A binder for this site had to solve two chemical problems at once: covering a strip of nonpolar and aromatic side chains, presented mostly by helices, and accommodating the arginines and glutamates around it. The target was the phage gp6-like head-tail connector protein from Parvularcula.

Target sequence: MYTLLTPPASEPLSLSDVKTALRIDHDDDDTALAGMIATARTFLERRLDHAFLDQSWQARVEGAPDGPVPLRPGAVTAVTSVTITDEDGATTALSSDDWRLCGSKPESIQFLTPLPSSTSHIDVVYSSGAADTDDIPADLLRALYLLTAHYYEERELFRERRYVPVPLGVEALIEAYKEVRL

The starting design was a minibinder of 63 residues that laid two helices against the site.

Starting sequence: SVVVYESEEERARARRELRRLFRELLRAFDRNEAAGGGDPELFRAFRAALRRFAEFAARNPQL

Backbone model:
């Protein structure tokens, strides 16, 4: 179970940058565009398991896991705390010597010593995402821009009454993007 | 109008076409960015590729 503790301070793409890139010279769609940026960012973070900008989360894991535990979204930059709660409700903080981040981003935590069998759950508080926009992988920014542009173009198609709005075919867009490799 | 597939092969062909349209969109985007936004023909090519991808996606929502 994952709980957002601190959301990112800003969006990875500014409204101004999107409007400039798409040659939008009016303010009529500003609210909708801002929503499209946030929607595209949230969707991509979930689907690619990759945080764009710095944000903090709590992962709660039931029991005592045997292998790596996912920390979503990935690109974990820091672990603030790891707390074990036993069957009696007593808590113990693990030291940084008792775990390691793993995975290629990284995006998982591995415990280095066996956890007590009396473990009820584990809470991991961590941060994921880049410190600023310049540190975001360029391919992630490109995907975000293109998905935002796609949402805007769909709205234009609807205004022209060429297509009825439907749930987005974003699965195919994500699959095509994955083949290019992040 | 929404495309309805009669077979998995038809669905697979549609998925390959969507990927082709996306790769064309990527190329058009990259060319426009490399030109710094100063070439109107490259911008129009980008917008056309975006339109083609969006239209195909709208007709094929289940892909």
């Amino acid at each position: 179970m994952y709980t957002l503790l601190t959301p990112p301070a800003s969006e990875p793409l500014s409204l101004s940058d999107v409007k400039t890139a798409l040659r939008i010279d009016h303010d009529d769609d500003d609210t909708a565009l801002a929503g499209m940026i946030a929607t595209a960012r949230t969707f991509l973070e979930r689907r690619l398991d990759h945080a764009f900008l710095d944000q903090s989360w709590q992962a709660r894991v039931e029991g005592a896991p045997d292998g790596p535990v996912p920390l979503r979204p990935g690109a974990v930059t820091a672990v603030t705390s790891v707390t074990i709660t036993d069957e009696d409700g007593a808590t113990t903080a693990l030291s940084s010597d008792d775990w390691r981040l793993c995975g290629s981003k990284p995006e998982s935590i591995q415990f280095l010593t066996p956890l007590p069998s009396s473990t009820s759950h584990i809470d991991v508080v961590y941060s994921s995402g880049a410190a600023d926009t310049d540190d975001i992988p360029a391919d992630l920014l490109r995907a975000l821009y293109l998905l935002t542009a796609h949402y805007y173009e769909e709205r234009e198609l609807f205004r022209e009454r060429r297509y009825v709005p439907v749930p987005l075919g974003v699965e195919a867009l994500i699959e095509a993007y994955k083949e290019v490799r992040l | 109008s929404v495309v309805v597939y009669e077979s998995e092969e038809e669905r697979a062909r549609a998925r390959r076409e969507l990927r082709r349209l996306f790769r064309e969109l990527l190329r058009a985007f990259d060319r426009n960015e490399a030109a710094g936004g100063g070439d109107p023909e490259l911008f129009r090519a980008f917008r056309a590729a975006l339109r083609r991808f969006a239209e195909f996606a709208a007709r094929n929502p289940q892909l």

All structures and effects described here were computed, by predicting complexes and comparing their interfaces, and none was measured. Each round made one or more replacements in the incumbent, the best binder up to that point.

Round 1 combined Ala54Met with Glu55Asp, and on the matter of this pair, predicted binding suffered. In the binder's second helix, Ala54 had rested against target Glu153, while Glu55 had touched target Leu157 and Tyr163 and formed a salt bridge with Arg162. Methionine reached further, to target His150 and Glu154, but the shorter aspartate held no lasting contact. The binder also shifted, and its Arg47 lost a hydrogen bond to the backbone of target Leu22. Either replacement could have contributed.

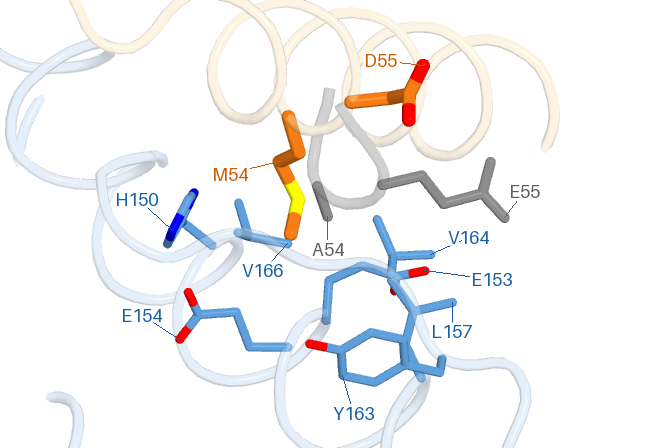
Ala54Met and Glu55Asp are shown near target His150, Glu153, Leu157 and Tyr163, with old side chains gray, new ones orange and target residues blue. Each close-up shows one of several predicted models, with close polar atoms joined by dashes; some don't hold up in repeat predictions, and the text doesn't count them.

In round 2, Phe22Asn was examined, and predicted binding was greatly diminished by it. From the first helix, the phenylalanine had lain against target Leu173, Ala176 and Tyr177. With asparagine, the binder could not be placed reliably. A small polar amide was presumably a poor substitute for a ring covering a hydrophobic patch.

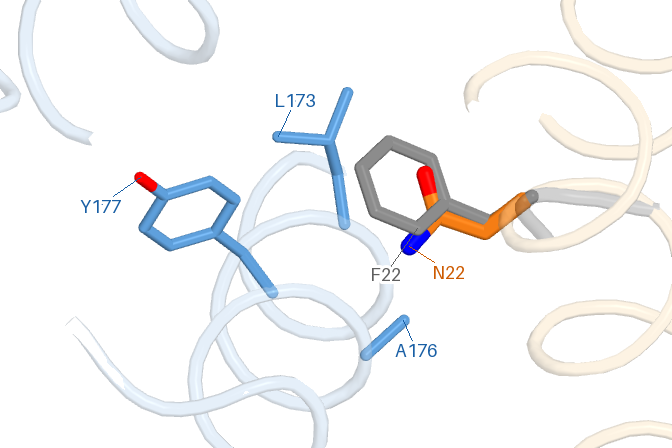
Phe22Asn is overlaid on the earlier design's pose, beside target Leu173, Ala176 and Tyr177.

As a result of Gly37Pro in round 3, predicted affinity decreased. The backbone of Gly37, in the loop between the binder's helices, had formed a hydrogen bond with target Arg23. Proline only grazed that residue, and the bond from binder Arg47 to target Leu22 also disappeared. Proline restricts the backbone and lacks an amide hydrogen, either of which might have disturbed the loop's fit.

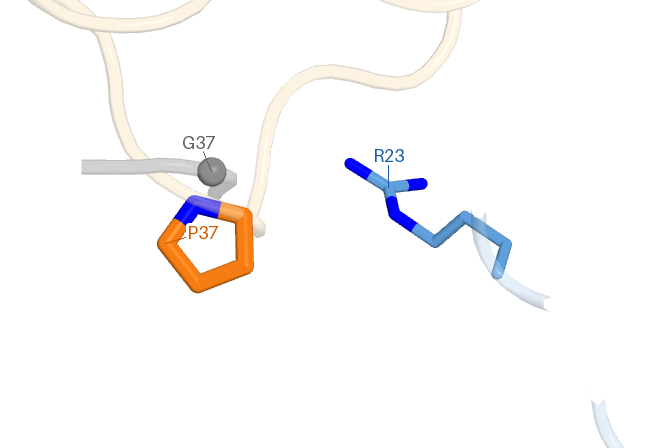
Gly37Pro is shown beside target Arg23.

Round 4 set Glu6Arg with Gln62Asn against the incumbent, and the advantage in predicted binding went to the variant. Both positions lay in loops near the binder's ends, and neither engaged the target steadily before or after, so the contacts did not explain the gain. Both replacements were carried forward.

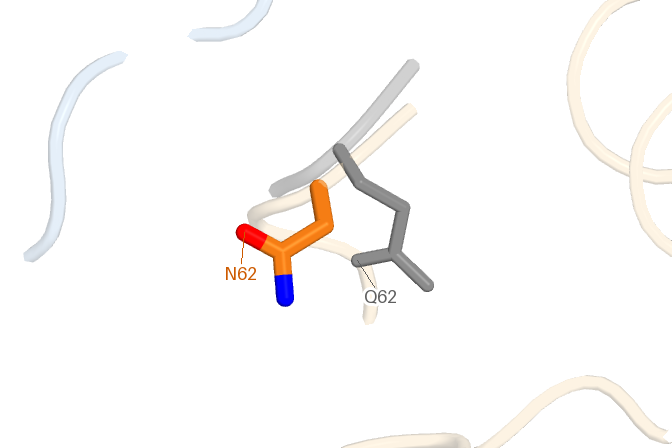
Gln62Asn is shown, with no target residue near enough to be drawn.

Round 5 tried Ala54Met alone, and on this matter modelled binding suffered. Methionine again added target His150 and Glu154 to the contact with Glu153, and again the binder moved. Its Arg47 gained a salt bridge to target Glu160, but both Arg47 and Phe46 let go of target Leu22, and binder Phe53 traded target His150 for Ala172. In this setting, making room for the larger side chain apparently cost more than it returned.

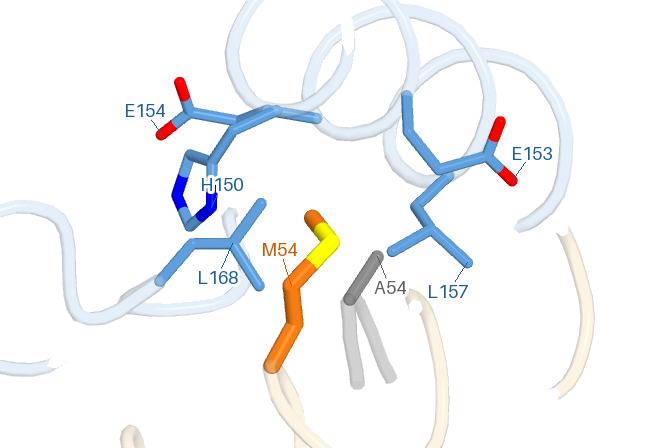
Ala54Met is shown among target His150, Glu153, Glu154, Leu157 and Leu168.

Round 6 examined Asn32His, which sharply diminished predicted binding. Asn32, in the binder's first helix, had no persistent partner on the target, and the histidine variant yielded no trustworthy arrangement of the complex. The contacts therefore offered no explanation.

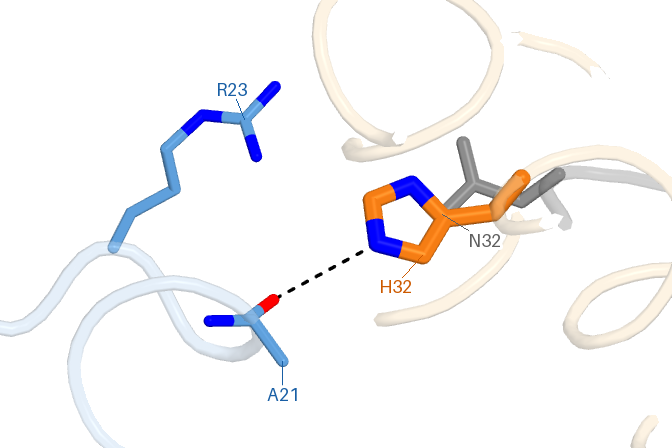
Asn32His is shown near target Ala21 and Arg23.

As a result of Phe22Trp and Arg51Asn in round 7, expected affinity fell steeply. In the incumbent, Phe22 touched target Ala176, while Arg51, on the second helix, lay along target Glu153 and Leu157 and formed salt bridges with Glu153 and Glu160. The variant's placement was uncertain. A short, neutral asparagine could not have supplied those charge pairs, but its effect was inseparable from that of the bulkier ring.

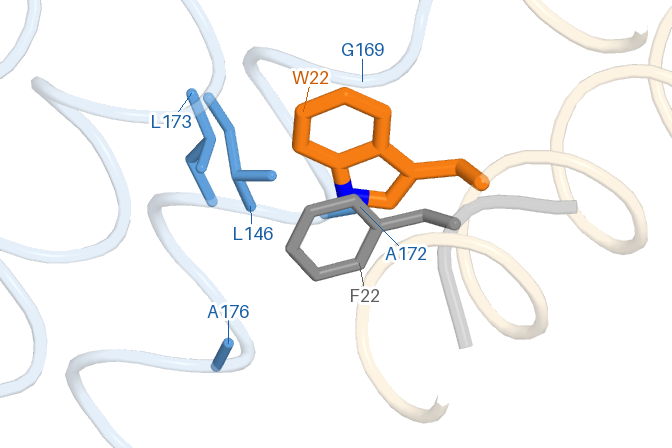
Phe22Trp is shown with target Leu146, Ala172, Leu173 and Ala176.

Round 8 matched Phe22Trp and Glu55Ile against the incumbent, and predicted binding favored the incumbent by a wide margin. Tryptophan kept the contact with target Ala176, bonded to its backbone and also reached Leu146 and Tyr177. Isoleucine retained target Leu157 but gave up Tyr163 and the salt bridge to Arg162. The lost charge pair, the oversized ring or both may have been responsible; extra contacts at one position did not ensure a better design.

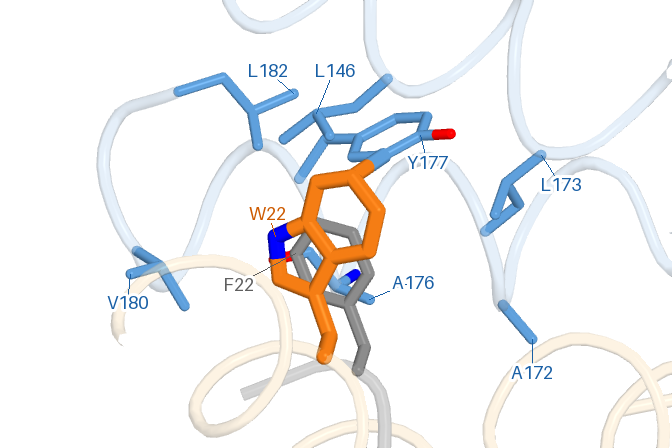
Phe22Trp is shown with target Leu146, Leu173, Ala176, Tyr177 and Val180.

On the matter of Asp30Glu, in round 9, computed binding suffered. Asp30, in the binder's first helix, had paired with target Arg142. Glutamate, with the same charge and one more methylene, made no stable contact. Binder Glu33 took over the salt bridge, while binder Leu25 lost touch with target Leu146. This suggested that the geometry of the pair mattered as well as its charge.

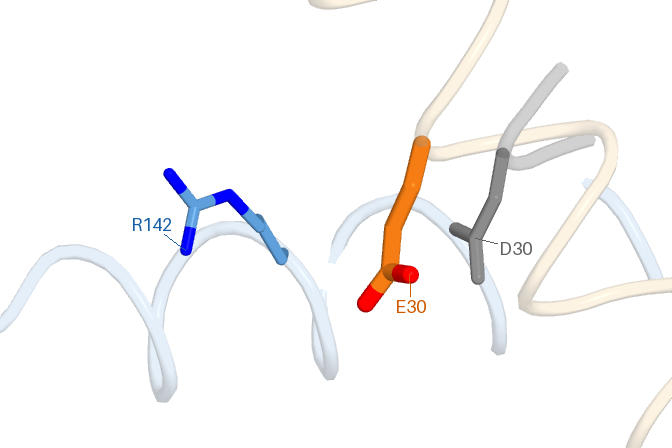
Asp30Glu is shown beside target Arg142.

In round 10, Leu18Thr, Phe46Leu and Arg51Glu were examined together, and predicted binding was greatly diminished. Binder Leu18 had only brushed target Ala172, Phe46 had leaned on target Leu22, and Arg51 had paired with target Glu153 and Glu160. No dependable complex emerged for the variant. Putting a negative charge beside those glutamates was a plausible cause, although the other replacements could have shared the blame.

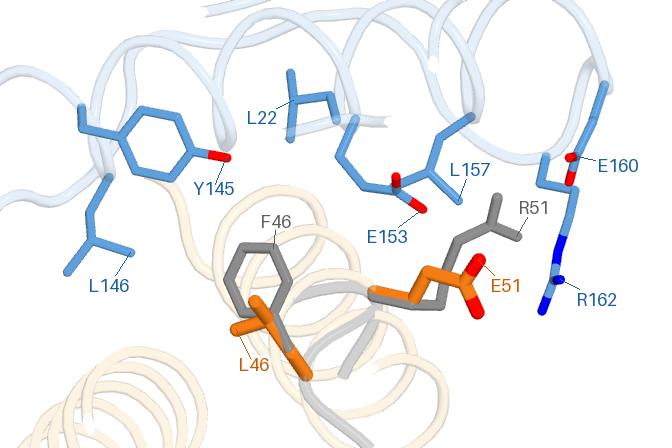
Arg51Glu and Phe46Leu are overlaid on the earlier design's pose, near target Leu22, Tyr145, Glu153, Glu160 and Arg162.

As a result of Leu26Ala, Asn32Gln and Gly37Asp in round 11, modelled affinity decreased. Leu26, in the binder's first helix, had lightly touched target Arg142 and Leu146, whereas alanine made a backbone hydrogen bond to Arg142. Glutamine gained a bond to the backbone of target Ala21. Aspartate, however, lost the loop's bond to target Arg23, as proline had, and that loss may have outweighed the gains.

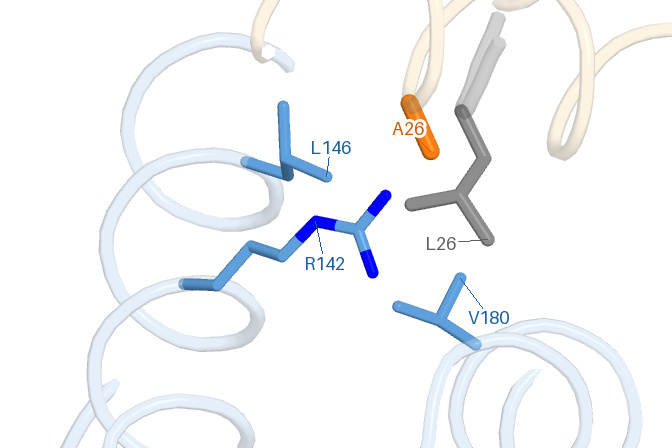
Leu26Ala is shown near target Arg142, Leu146 and Val180.

Round 12 weighed Phe29Ile against the incumbent, and the incumbent had a large advantage in predicted binding. The ring had extended from the first helix across target Arg142, Tyr145 and Leu146. With isoleucine, the binder found no convincing position. Hydrophobicity alone seemed insufficient here, perhaps because a branched side chain could not reproduce a broad, flat face.

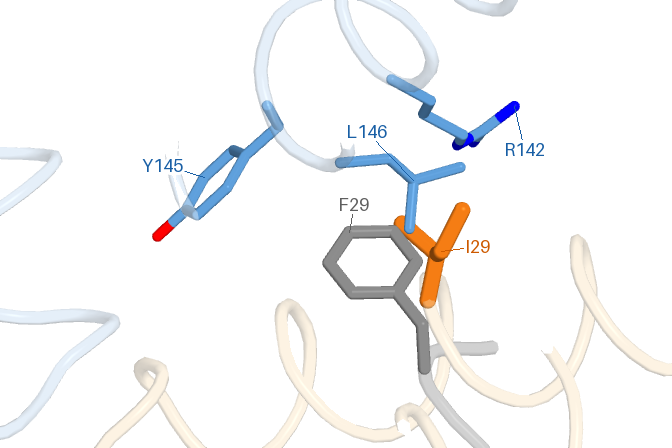
Phe29Ile is shown against target Arg142, Tyr145 and Leu146.

Round 13 brought Glu33Met, Gly37Ala and Ala54Met, and on the matter of this trio, predicted binding improved. Binder Glu33 had lacked a steady partner, but methionine there settled against target Ala21 and Tyr145. Ala37 kept the loop's bond to target Arg23 and also touched Ala21. Met54 spread from target Glu153 onto His150, Glu154 and Leu157. The binder shifted, its Phe46 and Arg47 again releasing target Leu22, and its Phe53 moved from target His150 to Ala172 and Ala176.

Since Ala54Met alone had been unfavorable, the new nonpolar contacts around target Ala21 may have compensated for the shift or stabilized it. No single replacement could be credited, and all three were carried forward.

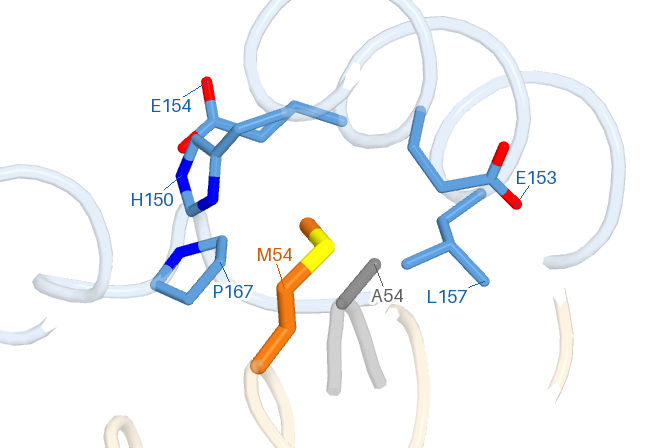
Ala54Met is shown among target His150, Glu153, Glu154, Leu157 and Pro167.

In round 14, Asn32His was examined in the new incumbent, and predicted binding was enhanced by it. Asparagine had only skimmed target Ala21, whereas histidine formed a hydrogen bond to that residue's backbone and lay against target Arg23. Binder Ala37 moved from target Ala21 to Thr20, and the binder's own Arg23 met target Val180. The replacement that had fared so badly in round 6 was now kept, probably because the intervening changes had positioned the ring where it could be useful.

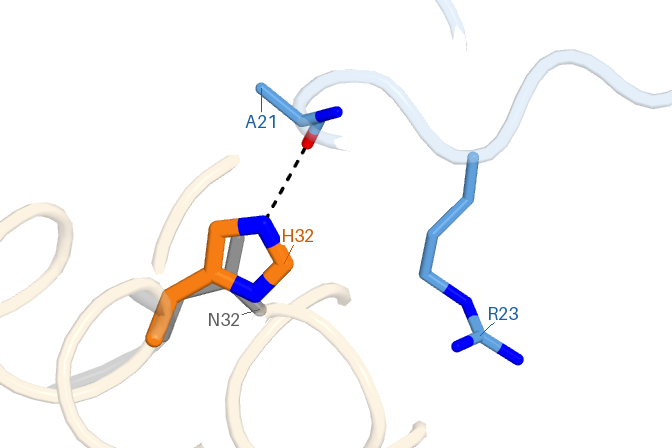
Asn32His is shown beside target Ala21 and Arg23.

As a result of His32Asn, Met33Phe and Met54Asn in round 15, expected affinity dropped heavily. Binder His32 and Met33 had together engaged target Ala21, Arg23 and Tyr145, while Met54 had touched target His150, Glu153, Glu154, Leu157 and Tyr163. The variant could not be seated with any certainty. Reversing the previous gain likely hurt, and a rigid ring at 33 or a short amide at 54 may have added to the damage.

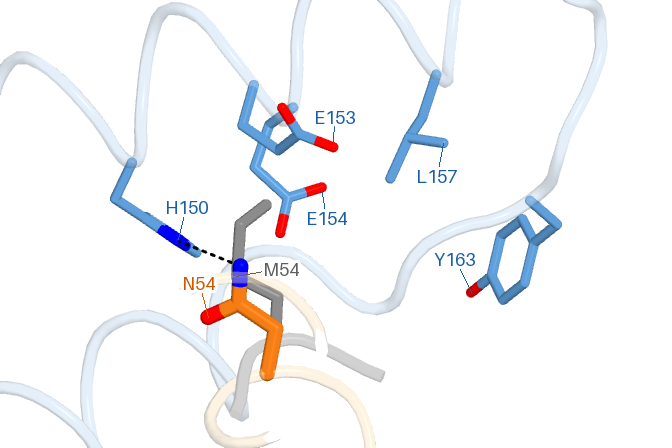
Met54Asn is shown among target His150, Glu153, Glu154, Leu157 and Tyr163.

Round 16 set Leu26Val with Phe53Val against the incumbent, and predicted binding was roughly a tie. Binder position 26 exchanged target Tyr177 for Arg142. Position 53, on the second helix, kept target Leu173 but lost Ala172 and Ala176. New contacts from binder Leu18, Phe46 and Leu50, to target Ala172, Leu22 and His150 respectively, may have offset the smaller side chains. The incumbent was retained.

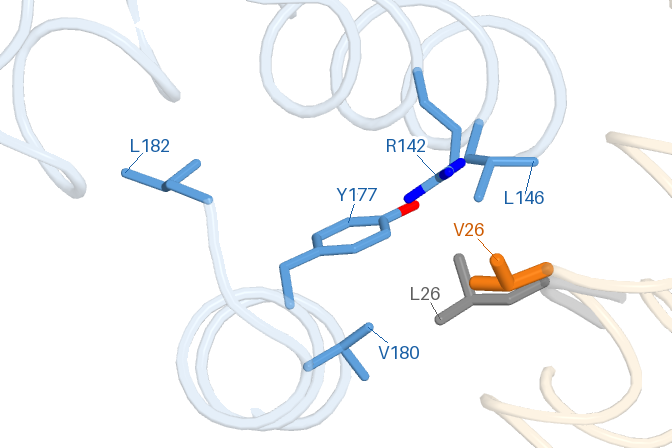
Leu26Val is shown near target Arg142, Leu146, Tyr177 and Val180.

The best design overall was that of round 14, carrying Glu6Arg, Asn32His, Glu33Met, Gly37Ala, Ala54Met and Gln62Asn. Its predicted binding was far better than that of the starting design, and its interface was modelled with confidence.

Final sequence: SVVVYRSEEERARARRELRRLFRELLRAFDRHMAAGAGDPELFRAFRAALRRFMEFAARNPNL

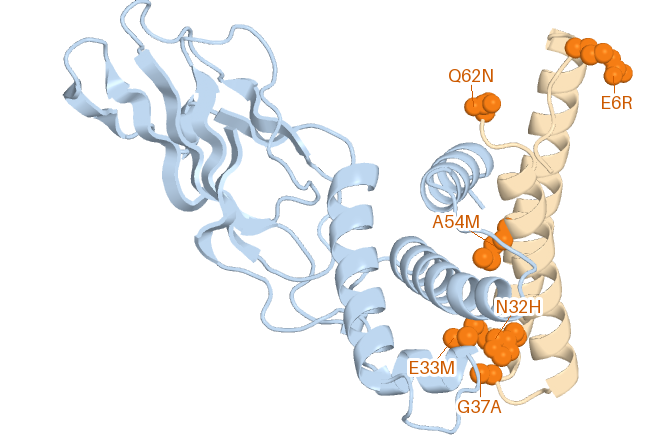
The whole final complex is shown with the target pale blue, the binder pale orange and the side chains that differ from the start as orange spheres.

Taken together, the predictions favored a nonpolar center with phenylalanines at binder positions 22 and 29, the former against target Ala176, Tyr177 and Val180 and the latter across target Arg142, Tyr145 and Leu146. Positions 26 and 53 were more forgiving and jointly accepted valine. Around this center, the favored designs kept complementary charges: binder Asp30 for target Arg142, Arg51 for target Glu153 and Glu160, and Glu55 for target Arg162, though positions 51 and 55 were never varied alone. Near target Ala21 and Arg23, they had a small residue at 37 that preserved the backbone hydrogen bond. Flexible methionines at 33 and 54 were favored in combination with Ala37, and histidine at 32 only once those were present.

The predictions disfavored asparagine at 22, isoleucine at 29, the longer acid at 30 and proline at 37. They also went against combinations that included tryptophan at 22, aspartate at 37, loss of the positive charge at 51, or a shorter or uncharged side chain at 55, and against introducing Met54 or His32 without the accompanying replacements.